# Changing a minibinder against an ABC-type transport auxiliary lipoprotein

The target was the ABC-type transport auxiliary lipoprotein component domain-containing protein from Vibrionaceae.

Target sequence: MKKHLLFMVAAAAFLAGCSSQPDAVNSYLLPTGVQSTTSQIGSNQPLLVIRPVEMAEHLAGTGLVYQVSDTEVVQAQQNLWAESIGKQLTRRINQDLRSKQSQFWTTELTPALSTYNSPRLQVKIDEFNGHYSGMAKISGEWMLVKSDGDLNGVYPFQFQVPLQEEGYDAQVKALSEGINRLTTQIAQRLNVVPTSL

Starting binder: MEERTAEVRYRDDGVSFHLFARRSEGRTRVTMASPDHPDFPGPVMVDGRLTPRGERALRELFADPAAARRALEALVRRAEA

All structures here were predicted, and every binding outcome was computed from them rather than measured.

## Trial 1: F20L + S34E

Once F20L + S34E was made, the binder was predicted to grip more loosely than the starting design, which remained the incumbent. The binder's strand residue Phe20 had rested against target Ser133, while its loop residue Ser34 only grazed target Val68. The variant could not be placed reliably, leaving either the lost ring or the added charge as a possible cause.

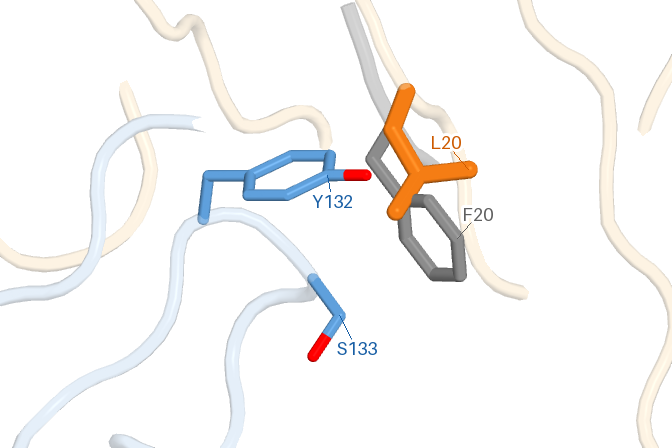
F20L beside target Tyr132 and Ser133, with the old side chain gray, the new one orange and target residues blue. Each close-up shows one of several predicted models, with close polar atoms joined by dashes; some don't hold up in repeat predictions, and the text doesn't count them.

## Trial 2: F20Y + P41T

F20Y + P41T likely made a poorer binder than the incumbent. The binder's loop residue Pro41 had nestled against target Tyr66, Gly167 and Tyr168. Both changes put hydroxyls at previously nonpolar positions, perhaps a costly addition, but no dependable complex emerged to test that idea.

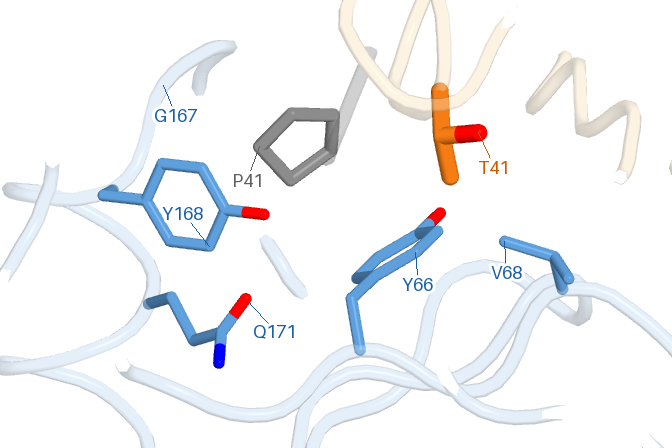
P41T laid onto the earlier design's pose, near target Tyr66, Gly167 and Tyr168.

## Trial 3: P41V

Relative to the incumbent, P41V probably bound far better, and it was carried forward. Valine kept proline's packing partners and its backbone hydrogen bond with target Gly167. Elsewhere, binder His18 gained a hydrogen bond to target Val68's backbone, while Ala33 and Asp39 reached target Tyr66 and Ala76, respectively; binder Thr31 left target Gly134. Removing proline's ring constraint while staying compact and nonpolar may have let the loop settle more snugly.

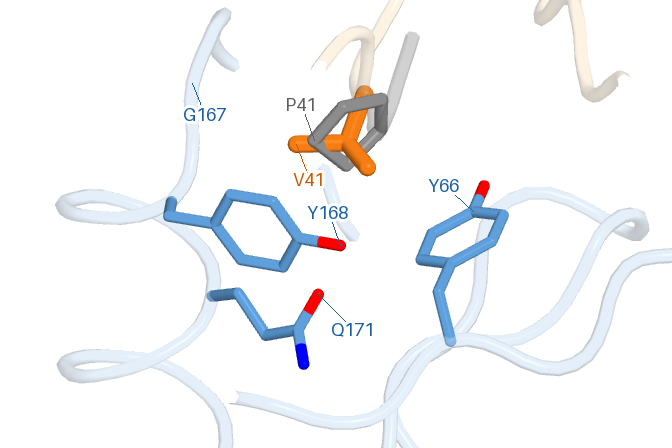
P41V beside target Tyr66, Gly167 and Tyr168.

## Trial 4: R22V + P52R

By the model's reckoning, R22V + P52R was a weaker binder than the incumbent. The binder's strand residue Arg22 had hydrogen-bonded to target Ser133's backbone and lain against Met135; short, nonpolar valine merely brushed Ser133. Binder Arg29 also lost its packing on target Gln164. Helix position 52 stayed marginal to the interface, making arginine's lost reach the likelier cause.

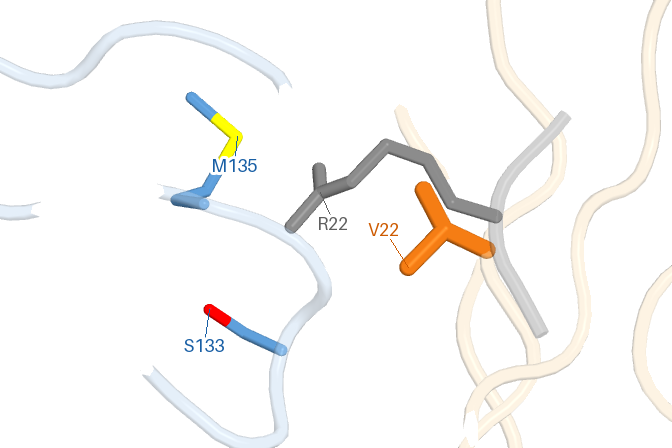
R22V near target Ser133 and Met135.

## Trial 5: E25K + R53E

Versus the incumbent, E25K + R53E was predicted to bind about equally well, and it was not kept. The binder's loop position 25 lost a faint contact with target Gln164. In the binder's first helix, Glu53 still lay against target Glu166, but like charges replaced arginine's salt bridge. That tolerance suggested the bridge contributed little.

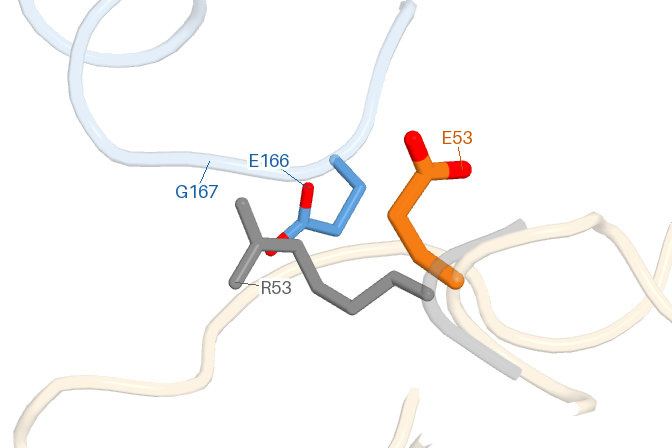
R53E beside target Glu166 and Gly167.

## Trial 6: T31D + D39Q

In this model, T31D + D39Q appeared to leave the binder far worse at binding, with no trustworthy pose. The binder's strand residue Thr31 had hydrogen-bonded to target Tyr132's backbone. Its loop residue Asp39 had fitted against target Ala76, Gln77 and Gln78, hydrogen-bonding to both glutamine backbones and to Asn79. A short carboxylate suits such a backbone-lined site, so longer, neutral glutamine may have fitted poorly, though the new charge at 31 could also have hurt.

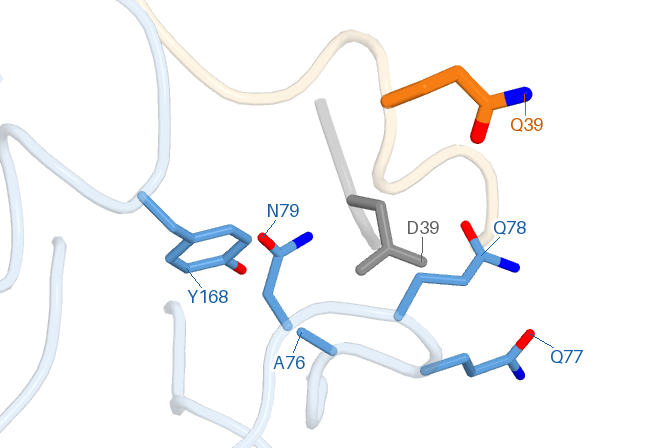
D39Q laid onto the earlier design's pose, near target Ala76, Gln77, Gln78 and Asn79.

## Trial 7: D39E + G42A

With D39E + G42A, the binder was expected to grip far more loosely than the incumbent, and its placement was again uncertain. Glutamate preserved binder Asp39's charge but lengthened its reach. Binder Gly42 had skimmed target Glu165 through Gly167, and alanine might have restricted that loop's backbone. The two effects could not be separated.

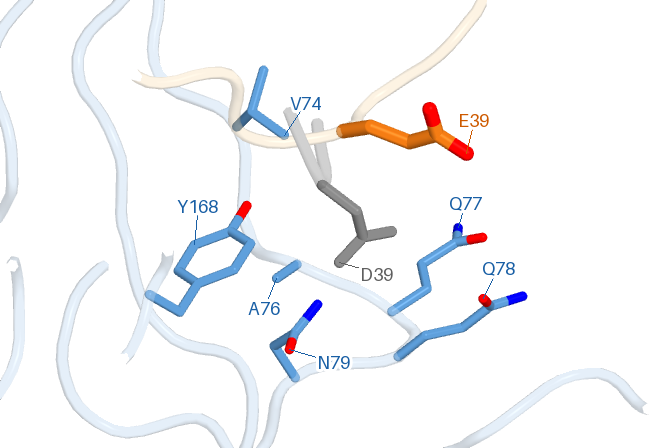
D39E near target Ala76, Gln77, Gln78 and Asn79.

## Trial 8: D39N + V41F

D39N + V41F likely gave a far poorer binder than the incumbent. Binder Asn39, similar to aspartate in size but neutral, lost the hydrogen bonds and scarcely met target Ala76 through Gln78. Binder Phe41 kept valine's packing partners but lost the backbone bond with target Gly167. Lost charge, added bulk or both may have unseated the loop.

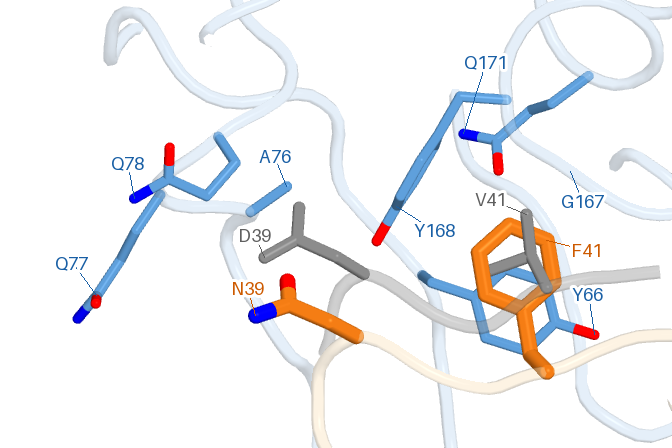
D39N + V41F near target Ala76, Gln77, Gln78, Tyr66, Gly167 and Tyr168.

## Trial 9: F20W + G42R

Relative to the incumbent, F20W + G42R probably bound far worse. Binder Trp20 touched target Tyr132 but no longer Ser133, and binder Arg42 leaned on target Glu166. The pose shifted: binder Arg9 gained a salt bridge with target Glu72, but Arg22 and Thr31 lost their hydrogen bonds to the target backbone. Either larger side chain could have displaced the binder.

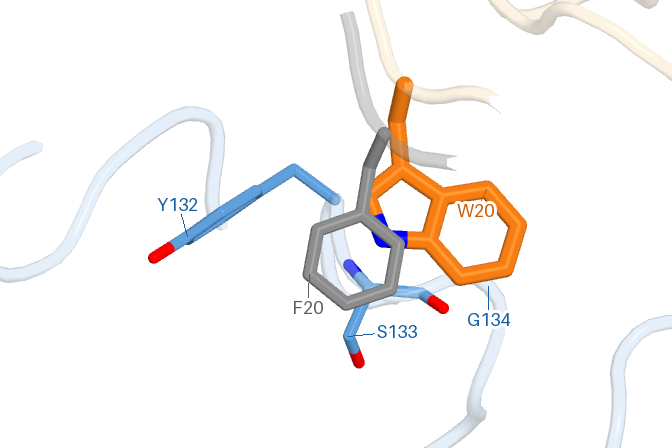
F20W near target Tyr132, Ser133 and Gly134.

## Trial 10: P52A + R53L

By the model's reckoning, P52A + R53L was a stronger binder, and it became the incumbent. Binder Leu53 gave up the salt bridge with target Glu166 but retained the packing and backbone hydrogen bond, again suggesting that positive charge was dispensable. Binder Ala52, like proline, hardly touched Glu166. Either change might have steadied the helix, but the contacts did not explain the gain.

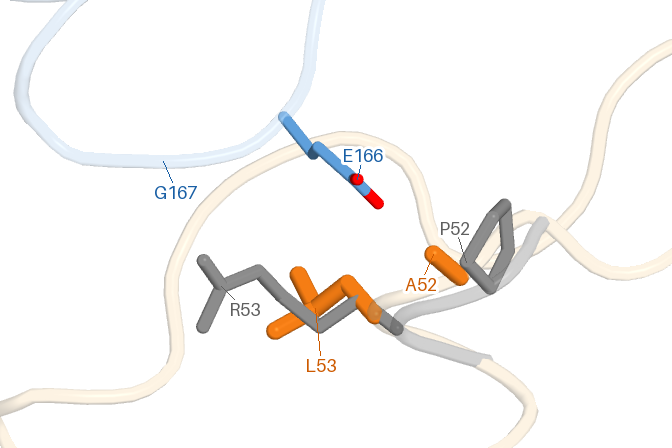
P52A + R53L near target Glu166 and Gly167.

## Trial 11: R9K

Versus the incumbent, R9K was computed to bind about equally well, and it was dropped. In the binder's first strand, lysine preserved the charge but lost arginine's glancing contact with target Ser69. Binder Val41 also stopped packing against target Gly167. Neither loss appeared to matter much.

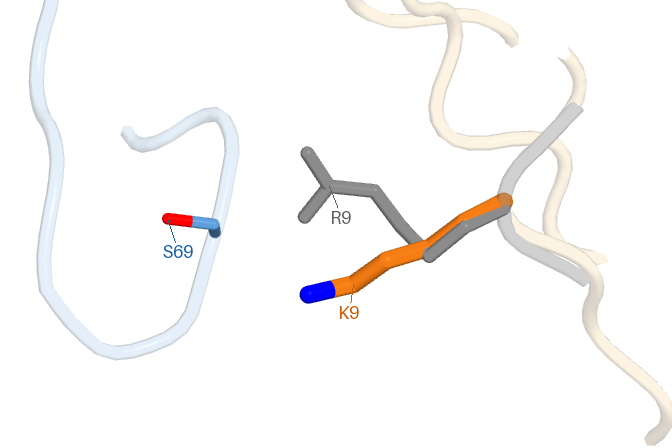
R9K near target Ser69.

## Trial 12: H37Y + F40M

In this model, H37Y + F40M appeared to leave the binder better at binding, and the pair joined the incumbent. Neither loop position contacted the target consistently, before or after. Binder Thr31 and Thr51 even lost hydrogen bonds to target Tyr132 and Glu166, respectively. The contacts offered no explanation, though the changes may have shaped the loop carrying Asp39 and Val41.

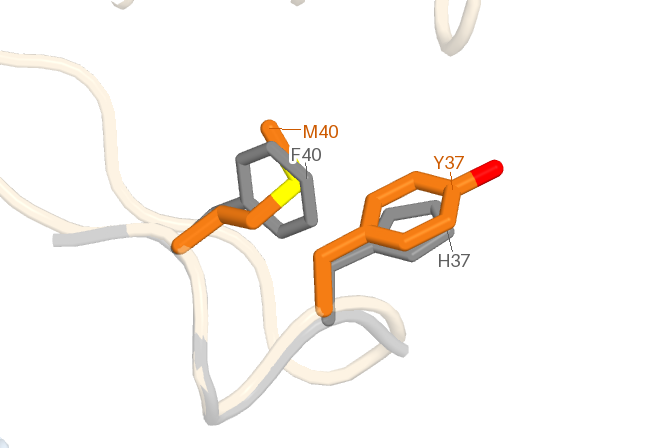
H37Y + F40M, with no target residue close enough to be drawn.

## Trial 13: A33M

Once A33M was made, the predicted grip was far looser than the incumbent's. The binder's strand residue Ala33 had tucked against target Tyr66, Val68 and Tyr132. Methionine traded Tyr132 for Val74, and binder Pro35 and Pro43 lost packing on target Val68 and Glu166, respectively. New polar contacts elsewhere did not compensate. This lone change suggested a site with little spare room.

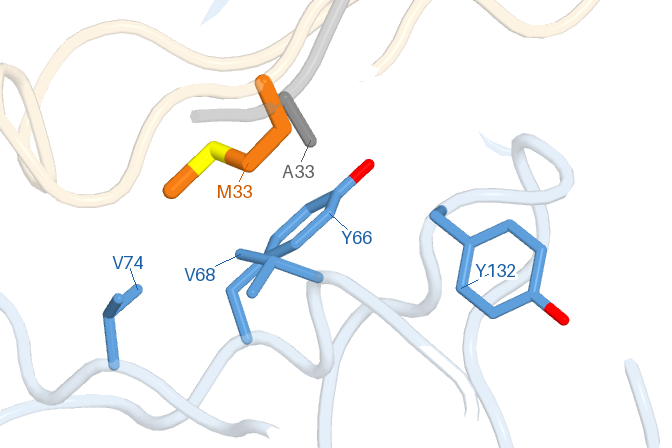
A33M among target Tyr66, Val68, Val74 and Tyr132.

## Trial 14: E7S + V41L

E7S + V41L likely produced a far poorer binder than the incumbent. The binder's strand position 7 lost only a fleeting contact with target Tyr132. Binder Leu41 preserved valine's contacts, yet Arg22, Arg29 and Thr31 lost packing on target Met135, Gln164 and Gly134, respectively. Leucine's extra length may have nudged the binder's sheet, although E7S could have contributed.

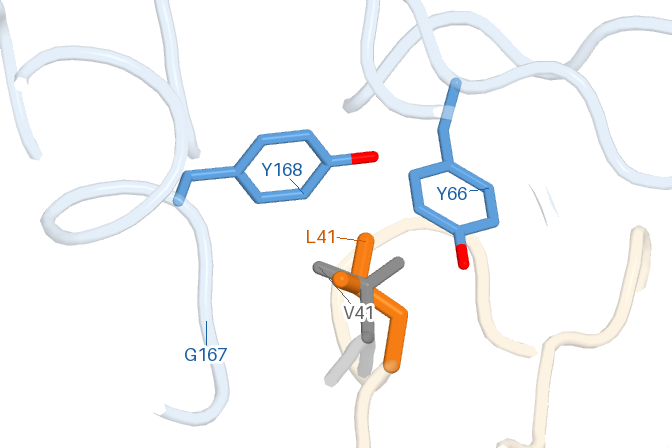
V41L beside target Tyr66, Gly167 and Tyr168.

## Trial 15: R9D + F20E

Relative to the incumbent, R9D + F20E probably bound far worse, and no reliable complex was modelled. Binder Asp9 reversed a charge near target Ser69, while Glu20 replaced the ring that had covered target Tyr132 and Ser133. Burying a carboxylate there would plausibly be costly, but neither change was tested alone.

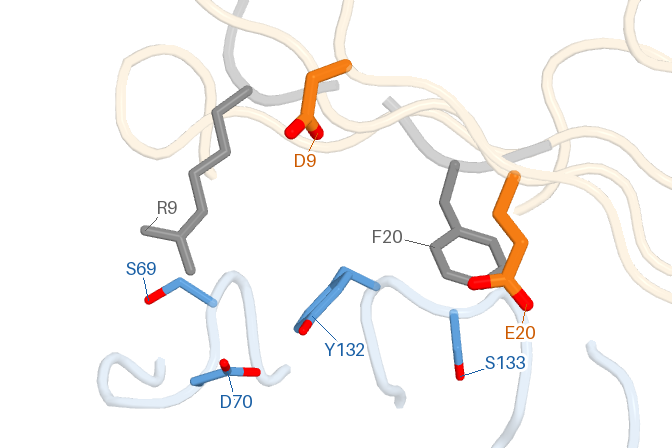
R9D + F20E near target Ser69, Asp70, Tyr132 and Ser133.

## What the predictions favored

The best design carried H37Y + F40M + P41V + P52A + R53L. It had a confidently modelled interface and was predicted to bind far better than the start.

Final binder: MEERTAEVRYRDDGVSFHLFARRSEGRTRVTMASPDYPDMVGPVMVDGRLTALGERALRELFADPAAARRALEALVRRAEA

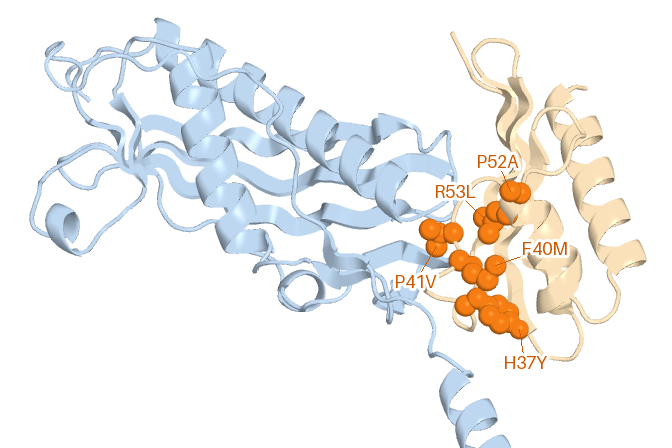
The final complex, with the target pale blue, the binder pale orange and side chains that differ from the start as orange spheres.

The predictions most clearly favored compact, nonpolar binder side chains around target Tyr66: valine at 41, also meeting Gly167 and Tyr168, and alanine at 33, also meeting Val68 and Tyr132. Variants with more bulk at either position fared far worse.

They also favored keeping binder Asp39 for its short carboxylate against target Ala76 through Asn79, Phe20 for its ring over Tyr132 and Ser133, and Arg22 for its reach to Ser133 and Met135. Replacing these, or binder Gly42, appeared best avoided, although that evidence came entirely from paired changes. Binder His18 and Arg29, never varied, added hydrogen bonds to the backbones of target Val68 and Gln164.

Against target Glu166, binder position 53 seemed to need packing rather than a complementary charge. The predictions favored Leu53 together with Ala52, and Tyr37 together with Met40 in the binding loop, even though neither pair added contacts with the target.